The target is a DUF4254 domain-containing protein from Actinomycetes.

Target sequence: MTSMNVPMIALQDDQLGEIDGGDTPSVVLGIPCSTAVTRACVLASNGAHTHPVLAAVASLAGQHQLRAEAHRSACDPFADDRLVAAATRLVNAADAACTVLVDRINIWAAIAITDTRTAVVHTETFGQLVSRLVAAWTQWHLLDIATALAGKTQVREALHRVSELSIGYDDLVADLHNGRRRLPRVGFMTGPVVAA

Starting minibinder: SNEEISKLKRELYDLEDEILDLLQDAAGNPASPKKVKKYQDMLIIIVELLVRLRHVEKSDDEEDIEKELEKIRKELKDIKKALRS

Modelled complex:
């Protein structure tokens, strides 16, 4: 397995060094905005994240990237059976890790986000939504343009998917904040500890 | 300020298309990996600007609208400058 440390999307190029939005990506008190989420995907290997959701996002981005590489290896028609089996185990391990991270985000959301009884229930869990945004970002990030296999249409579709999910995410965050929507209740990832 | 928002959307989409053409050329034969990374970084920033512009569309606070539009215009100008250098 090659290292899957995602290099930070560097704005170290002089052409981009002066892009200054003032503040760091906006993090709404309690619930991060979509820009904070997608920037956390970029910083997966470099920074400590103080917000639990953003820390989980950084780990999710890493797992999606590991999964994609392992899947490519598992699907190589010229790989021998041992390499395919090892790559398949890595895919399965990445999927399991993503499930744990989604559950962690859901636990945070259940604790941190006020449940408004009269609000309309959103259809997916908060962790599921975050994971879909991270997956879309990962798909765009890993698009192999260097081989000229991806056309302009495929790249545009990947970017638009990130944009659409970002907009939907921020709309949900706003509705959660002002009580117009609430999250579905889900089981918590608790240990098997029996208090009795 | 719906006309200004529509104008910025068109500018962002036009810039996206221009950068996508440059990205495809940079990924061709021979590939230019440094340019590929540069253009990918610019495209993610354009996505962020489009998301922020959508929020401006939905806002009722006119002072926030004008303030955010000015920020978006500045960042758009900076991307255009970086693209030409």
């Amino acid at each position: 397995m090659t290292s899957m440390n995602v290099p930070m999307i560097a704005l170290q190029d002089d052409q981009l060094g002066e892009i200054d939005g003032g503040d760091t990506p906006s993090v709404v008190l309690g619930i991060p905005c979509s820009t904070a989420v997608t920037r956390a995907c970029v910083l997966a290997s470099n920074g400590a994240h103080t917000h639990p959701v953003l820390a989980a996002v950084a780990s999710l981005a890493g797992q999606h990237q590991l999964r994609a590489e392992a899947h490519r290896s598992a699907c190589d028609p010229f790989a021998d059976d041992r390499l395919v089996a090892a790559a398949t185990r890595l895919v399965n391990a990445a999927d399991a890790a993503c499930t744990v991270l989604v559950d962690r985000i859901n636990i945070w959301a259940a604790i941190a986000i006020t449940d408004t009884r009269t609000a309309v229930v959103h259809t997916e869990t908060f962790g599921q939504l975050v994971s879909r945004l991270v997956a879309a970002w990962t798909q765009w990030h890993l698009l192999d343009i260097a081989t000229a296999l991806a056309g302009k249409t495929q790249v545009r579709e990947a970017l638009h998917r990130v944009s659409e999910l970002s907009i939907g995410y921020d709309d949900l965050v706003a509705d959660l904040h002002n009580g117009r929507r609430r999250l579905p209740r889900v089981g918590f990832m608790t240990g098997p500890v029996v208090a009795a | 300020s719906n006309e200004e928002i529509s104008k910025l959307k068109r500018e962002l989409y036009d810039l996206e298309d221009e950068i996508l053409d440059l990205l495809q050329d940079a990924a061709g034969n021979p590939a230019s990996p440094k340019k590929v990374k540069k253009y990918q970084d610019m495209l993610i920033i354009i996505v962020e600007l489009l998301v922020r512009l959508r929020h401006v569309e939905k806002s009722d606070d006119e002072e926030d609208i004008e303030k955010e539009l000015e920020k978006i215009r500045k960042e758009l100008k900076d991307i255009k400058k970086a693209l030409r250098s």

All structures and binding effects described here are computed, and none has been measured.

## Variant 1: D41N

D41N leaves predicted affinity about the same. Neither aspartate nor asparagine makes a lasting target contact from this position in binder helix 2. The binder's pose shifts, but removing the charge brings no clear benefit, and the starting design remains the current lead.

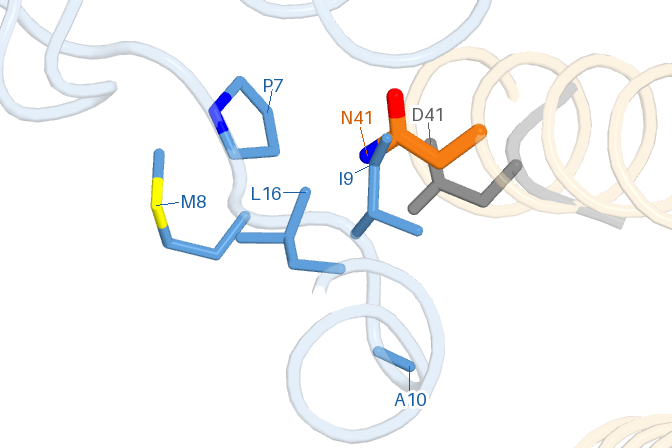
D41N near target P7, M8 and I9, with the old side chain gray, the new one orange and target residues blue. Throughout, dashed lines are the polar contacts of just the one model drawn; the text follows the consensus of the predictions, so the two can differ.

## Variant 2: D41A, I72V, D78A

With D41A, I72V and D78A together, computed binding is essentially unchanged. The binder moves and A41 grazes target M8, while positions 72 and 78, in helix 3, have no steady contact before or after. None is kept.

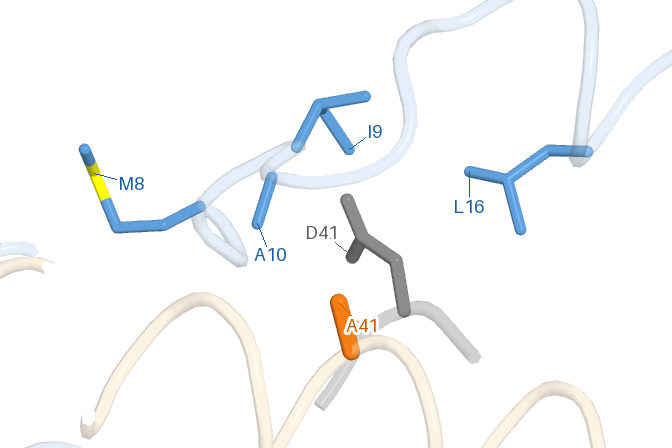
D41A beside target M8, I9 and A10.

## Variant 3: Y13H

Y13H makes little difference to predicted affinity. The pose changes, but neither ring engages the target consistently from this helix 1 position, so tyrosine stays.

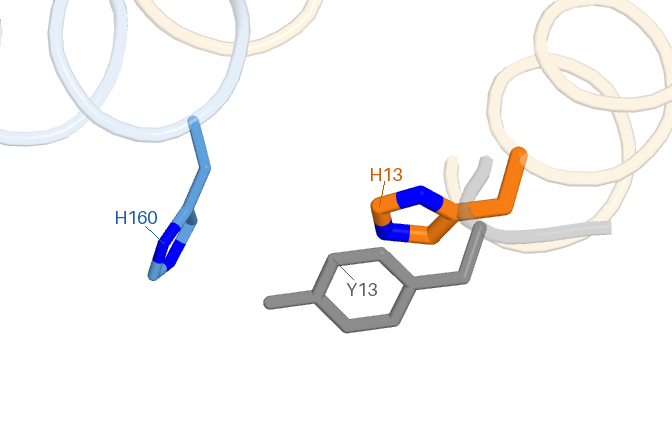
Y13H and target H160.

## Variant 4: E16L

E16L makes the binder much less likely to bind, by the model, and no reliable pose emerges. In helix 1, E16 only brushes target R156 and L159, too lightly to explain so large a loss. A branched hydrocarbon may suit the partly polar surroundings poorly. The replacement is dropped.

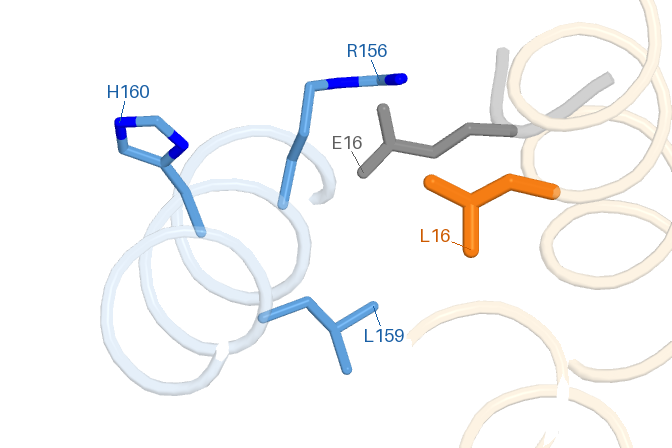
E16L near target R156, L159 and H160.

## Variant 5: Q24L

With Q24L, predicted affinity rises. The helix 1 glutamine only skims target K152, whereas leucine packs against it. Lysine has a long hydrocarbon stem beneath its charged tip, which plausibly suits a nonpolar neighbor.

The binder also settles differently: its E16 now packs against target L159 and hydrogen-bonds to H160, and its L43 rests on target W140. This variant becomes the current lead.

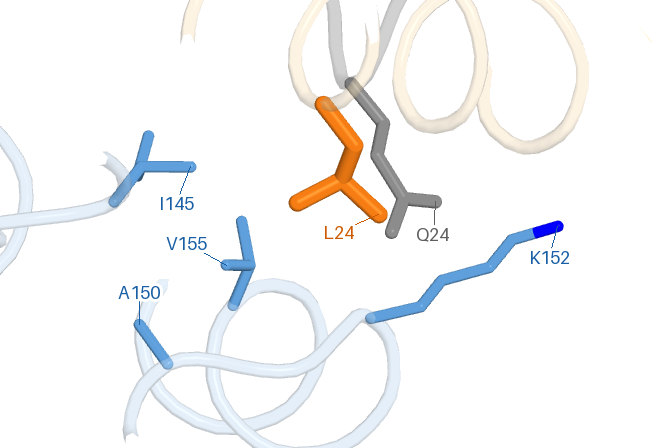
Q24L with target I145, K152 and V155.

## Variant 6: E16R, R54Y, V56H

Combining E16R, R54Y and V56H sends computed binding sharply down, and the model cannot place the binder with confidence. In the current lead, E16 forms a salt bridge with target R156 alongside its contacts with L159 and H160. In binder helix 2, R54 lightly touches target I167 and V56 has no steady partner. Arginine at 16 cannot make that salt bridge, but the loss cannot be assigned to any one replacement. All are discarded.

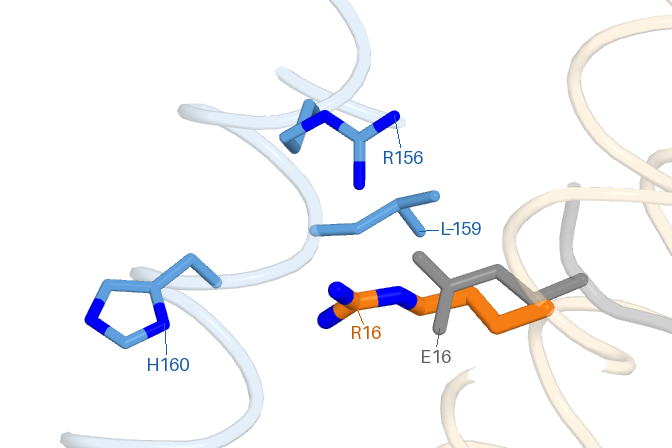
E16R near target R156, L159 and H160.

## Variant 7: L43G

L43G produces a large increase in predicted affinity. Leucine in helix 2 packs against target W140 and L159, while glycine, having no side chain, hardly reaches them. As the pose adjusts, binder D17 gains a backbone hydrogen bond with target K152, binder L20 packs against target W140, and binder V51 against target S166.

Glycine usually destabilizes a helix, but here the space it frees probably lets the rest of the binder fit better. A residue can make contacts and still be in the way. This variant is now the current lead.

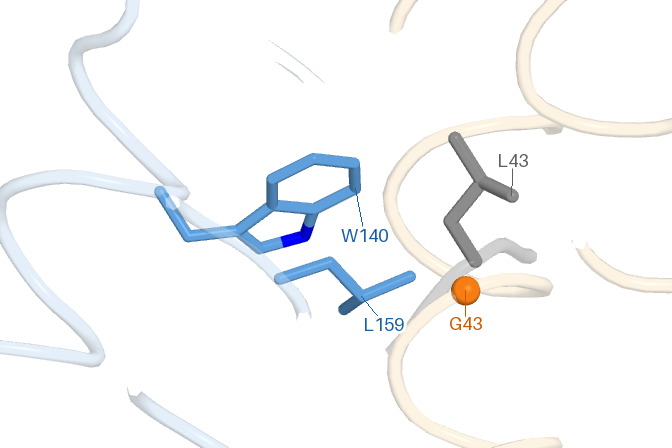
L43G facing target W140 and L159.

## Variant 8: L24F

Predicted affinity falls with L24F. Phenylalanine reaches beyond target K152 to I145 and V155, and in the altered pose binder L20 meets target V155 and binder P30 meets target I145. However, binder D17 loses its backbone hydrogen bond and salt bridge with target K152, and L20 leaves target W140. The larger ring seems to gain local packing at the expense of more valuable contacts, so leucine is retained.

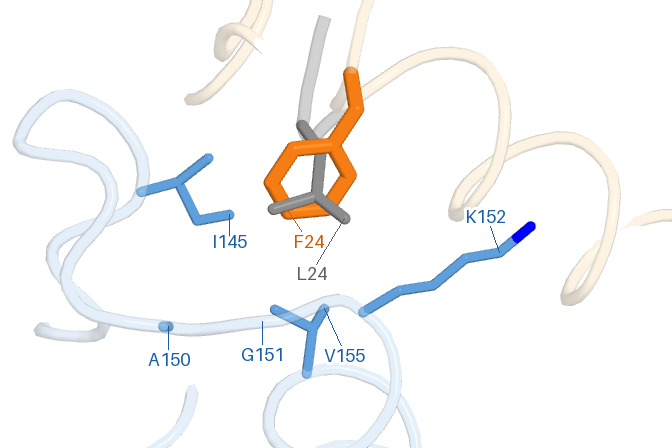
L24F among target I145, K152 and V155.

## Variant 9: G43W

G43W lowers predicted affinity steeply and leaves no dependable pose. The largest side chain now occupies a position where glycine just grazes target W140 and L159. Crowding is the likely cause, consistent with glycine also outperforming leucine. G43 stays.

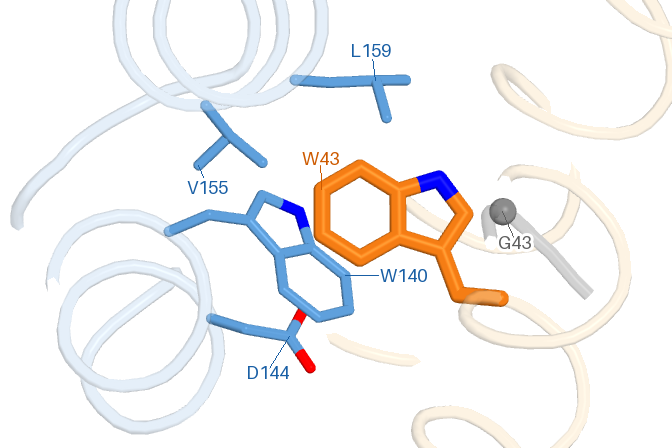
G43W with target W140, D144, V155 and L159.

## Variant 10: L20F, D21E, Q40S

A binder carrying L20F, D21E and Q40S is far less likely to bind, by the model. In helix 1, F20 keeps leucine's contacts with target K152 and R156 but trades W140 for V155 and L159. E21 preserves aspartate's packing and salt bridge with target K152.

In helix 2, Q40 packs against target W140 and hydrogen-bonds to the backbone of W140 and H141. The shorter serine makes a hydrogen bond to W140 and touches target D144, but loses the backbone bonds. The pose shifts, and binder D17 again loses its hold on target K152. Any of these changes could contribute, and the set is rejected.

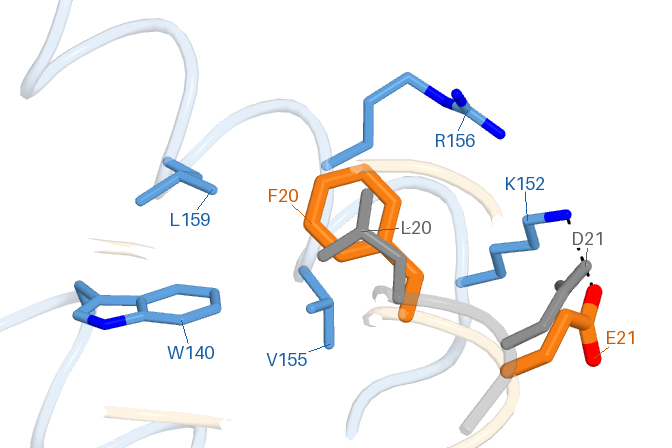
L20F and D21E with target W140, K152, V155, R156 and L159.

## Variant 11: D17I

Computed binding goes down with D17I. From helix 1, aspartate forms salt bridges with target K152 and R156 and a backbone hydrogen bond with K152. Isoleucine only brushes these residues, and binder L20 slips off K152 as the pose moves. This positively charged patch appears to favor an acidic partner, and D17 is kept.

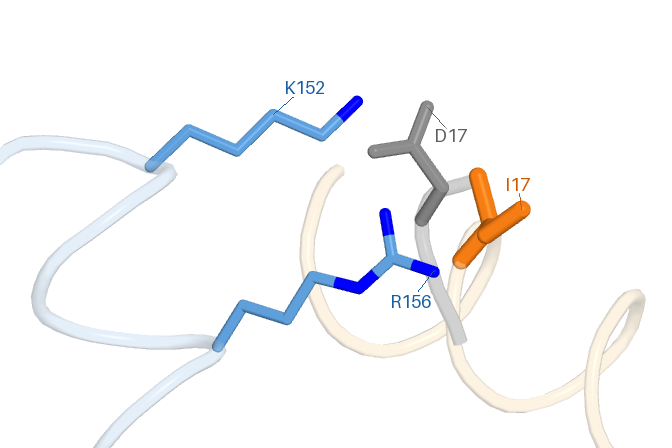
D17I beside target K152 and R156.

## Variant 12: Q40N

Predicted affinity holds roughly steady with Q40N. Asparagine offers the same amide group on a shorter side chain. It still packs against target W140 and hydrogen-bonds to its backbone, although the bond to target H141 gives way to another with W140. The preserved grip on W140 may explain the tolerance. The current lead keeps glutamine.

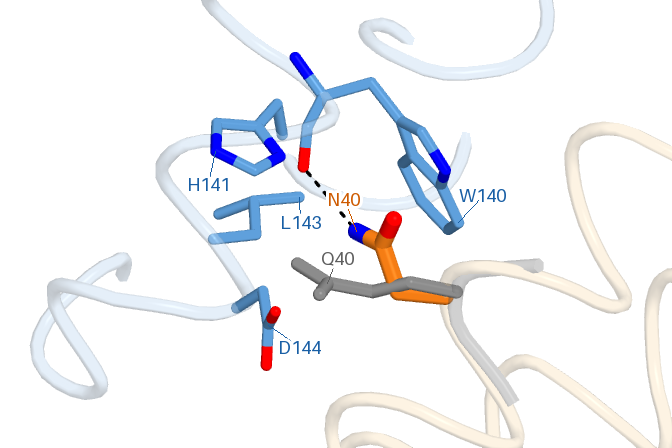
Q40N near target W140, H141 and L143.

## Variant 13: L12I, Q40K, I44M

Predicted affinity increases when L12I, Q40K and I44M are made together. Position 12, in helix 1, has no steady target contact with either residue. K40 keeps the packing and a backbone hydrogen bond with target W140, and bonds to the backbone of target H141 and now L143. Lysine's amino group is well suited to exposed backbone carbonyls.

In helix 2, I44 packs only against target W140, while the longer, flexible methionine also reaches T38, W137 and V162. Positions 40 and 44 are both plausible sources of the gain, but their effects cannot be separated. All three replacements pass into the current lead.

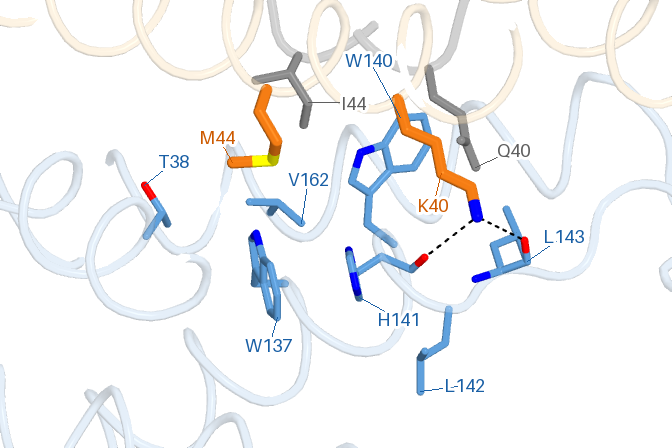
Q40K and I44M with target T38, W137, W140, H141, L143 and V162.

## Variant 14: E16K, K35E, E75Q

E16K, K35E and E75Q together leave computed binding about level. K16 still packs against target L159, but loses glutamate's contacts with H160 and brings a positive charge near R156. In the shifted pose, binder D17 loses its salt bridge with target K152, and binder L20 its packing there. Positions 35 (helix 2) and 75 (helix 3) have no steady contacts either way.

The contacts do not explain why these losses cost so little. An acid at 16 is evidently not essential in this combination, although the current lead stays as it is.

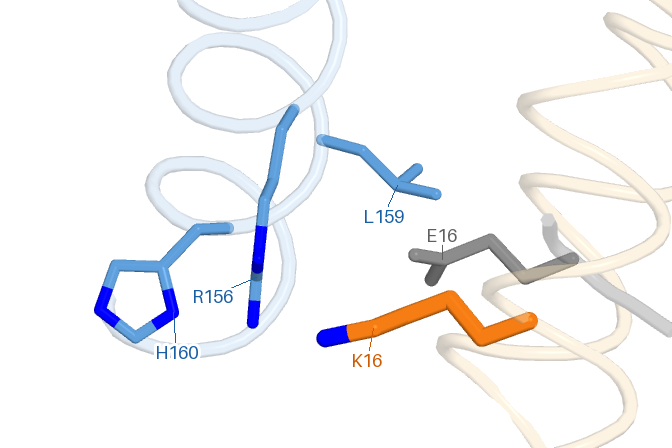
E16K near target R156, L159 and H160.

## Variant 15: D78Q

D78Q has no appreciable effect on predicted affinity. Neither the acid nor the amide holds a target contact from helix 3, and the replacement is not adopted.

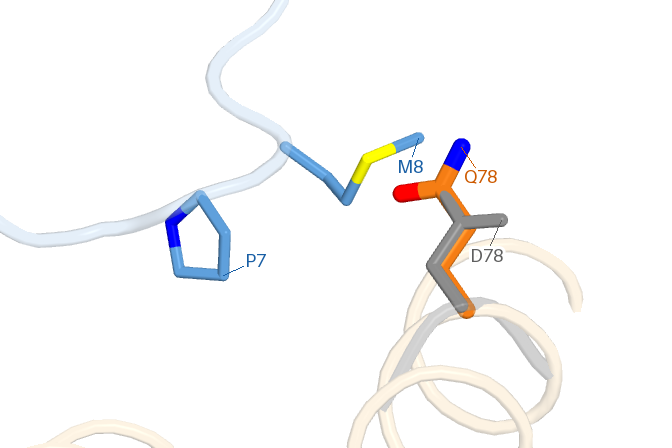
D78Q with target P7 and M8.

## Variant 16: K34R

With K34R, the binder is about as likely to bind as before, by the model. This helix 2 position keeps its positive charge and still lacks a steady target partner. Lysine remains.

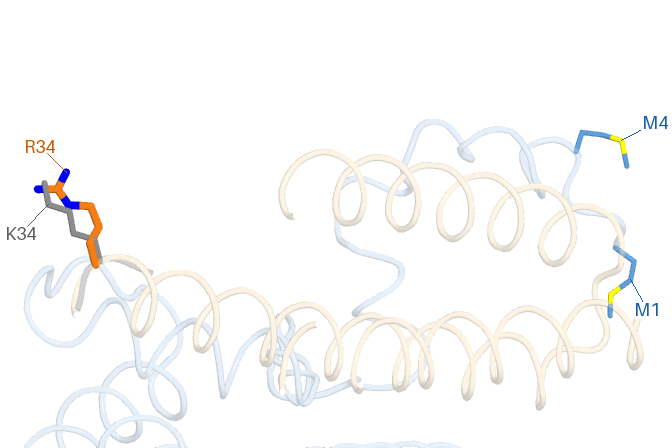
K34R with target M1 and M4.

## Variant 17: S85N

Computed binding barely changes with S85N. The binder's last residue lies in a loop and makes no lasting target contact as either serine or asparagine, so serine is retained.

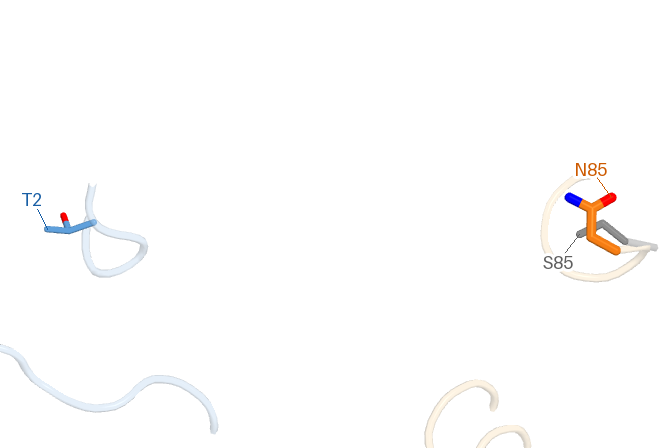
S85N and target T2.

## The final design and the target's preferences

The best design overall is variant 13, which carries L12I, Q24L, Q40K, L43G and I44M. Its predicted affinity is far higher than that of the starting design, and its interface is modelled with confidence.

Final sequence: SNEEISKLKREIYDLEDEILDLLLDAAGNPASPKKVKKYKDMGMIIVELLVRLRHVEKSDDEEDIEKELEKIRKELKDIKKALRS

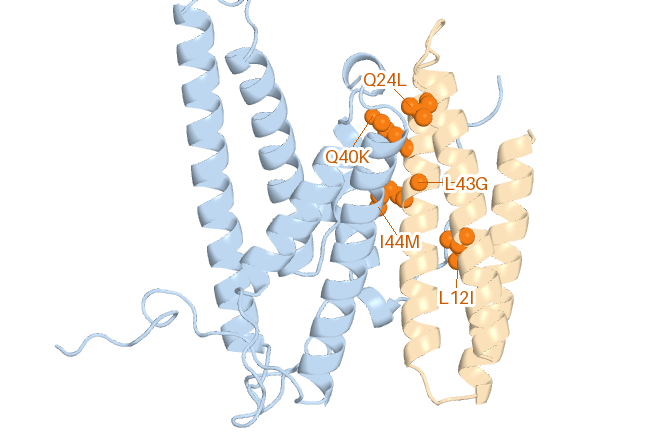
The final complex, with the target pale blue, the binder pale orange and side chains that differ from the start shown as orange spheres.

In binder helix 1, the predictions favor an acid at 17, facing target K152 and R156, with D21 also pairing with K152. Leucine suits position 24, against target G151 and K152, while binder L20, L23 and A27 cover target W140 and I145. Position 16, beside target L159 and H160, accommodates glutamate and, in one combination, lysine.

In helix 2, the predictions favor glycine at 43 and a side chain at 40 that can hydrogen-bond to the target backbone around W140. Lysine there works together with methionine at 44, which packs among target T38, W137, W140 and V162. Further along, binder V47 packs against target L159, V162 and S163, and V51 against S166. Salt bridges join binder E48 to target R39, and binder R54 and K58 to target D171, though none of these positions is tested alone.

The predictions argue against bulk at 43, phenylalanine at 24, leucine at 16 and isoleucine at 17. Replacements confined to positions without steady target contacts make little difference, and extra local packing is a poor trade when it displaces the binder from target W140 and K152.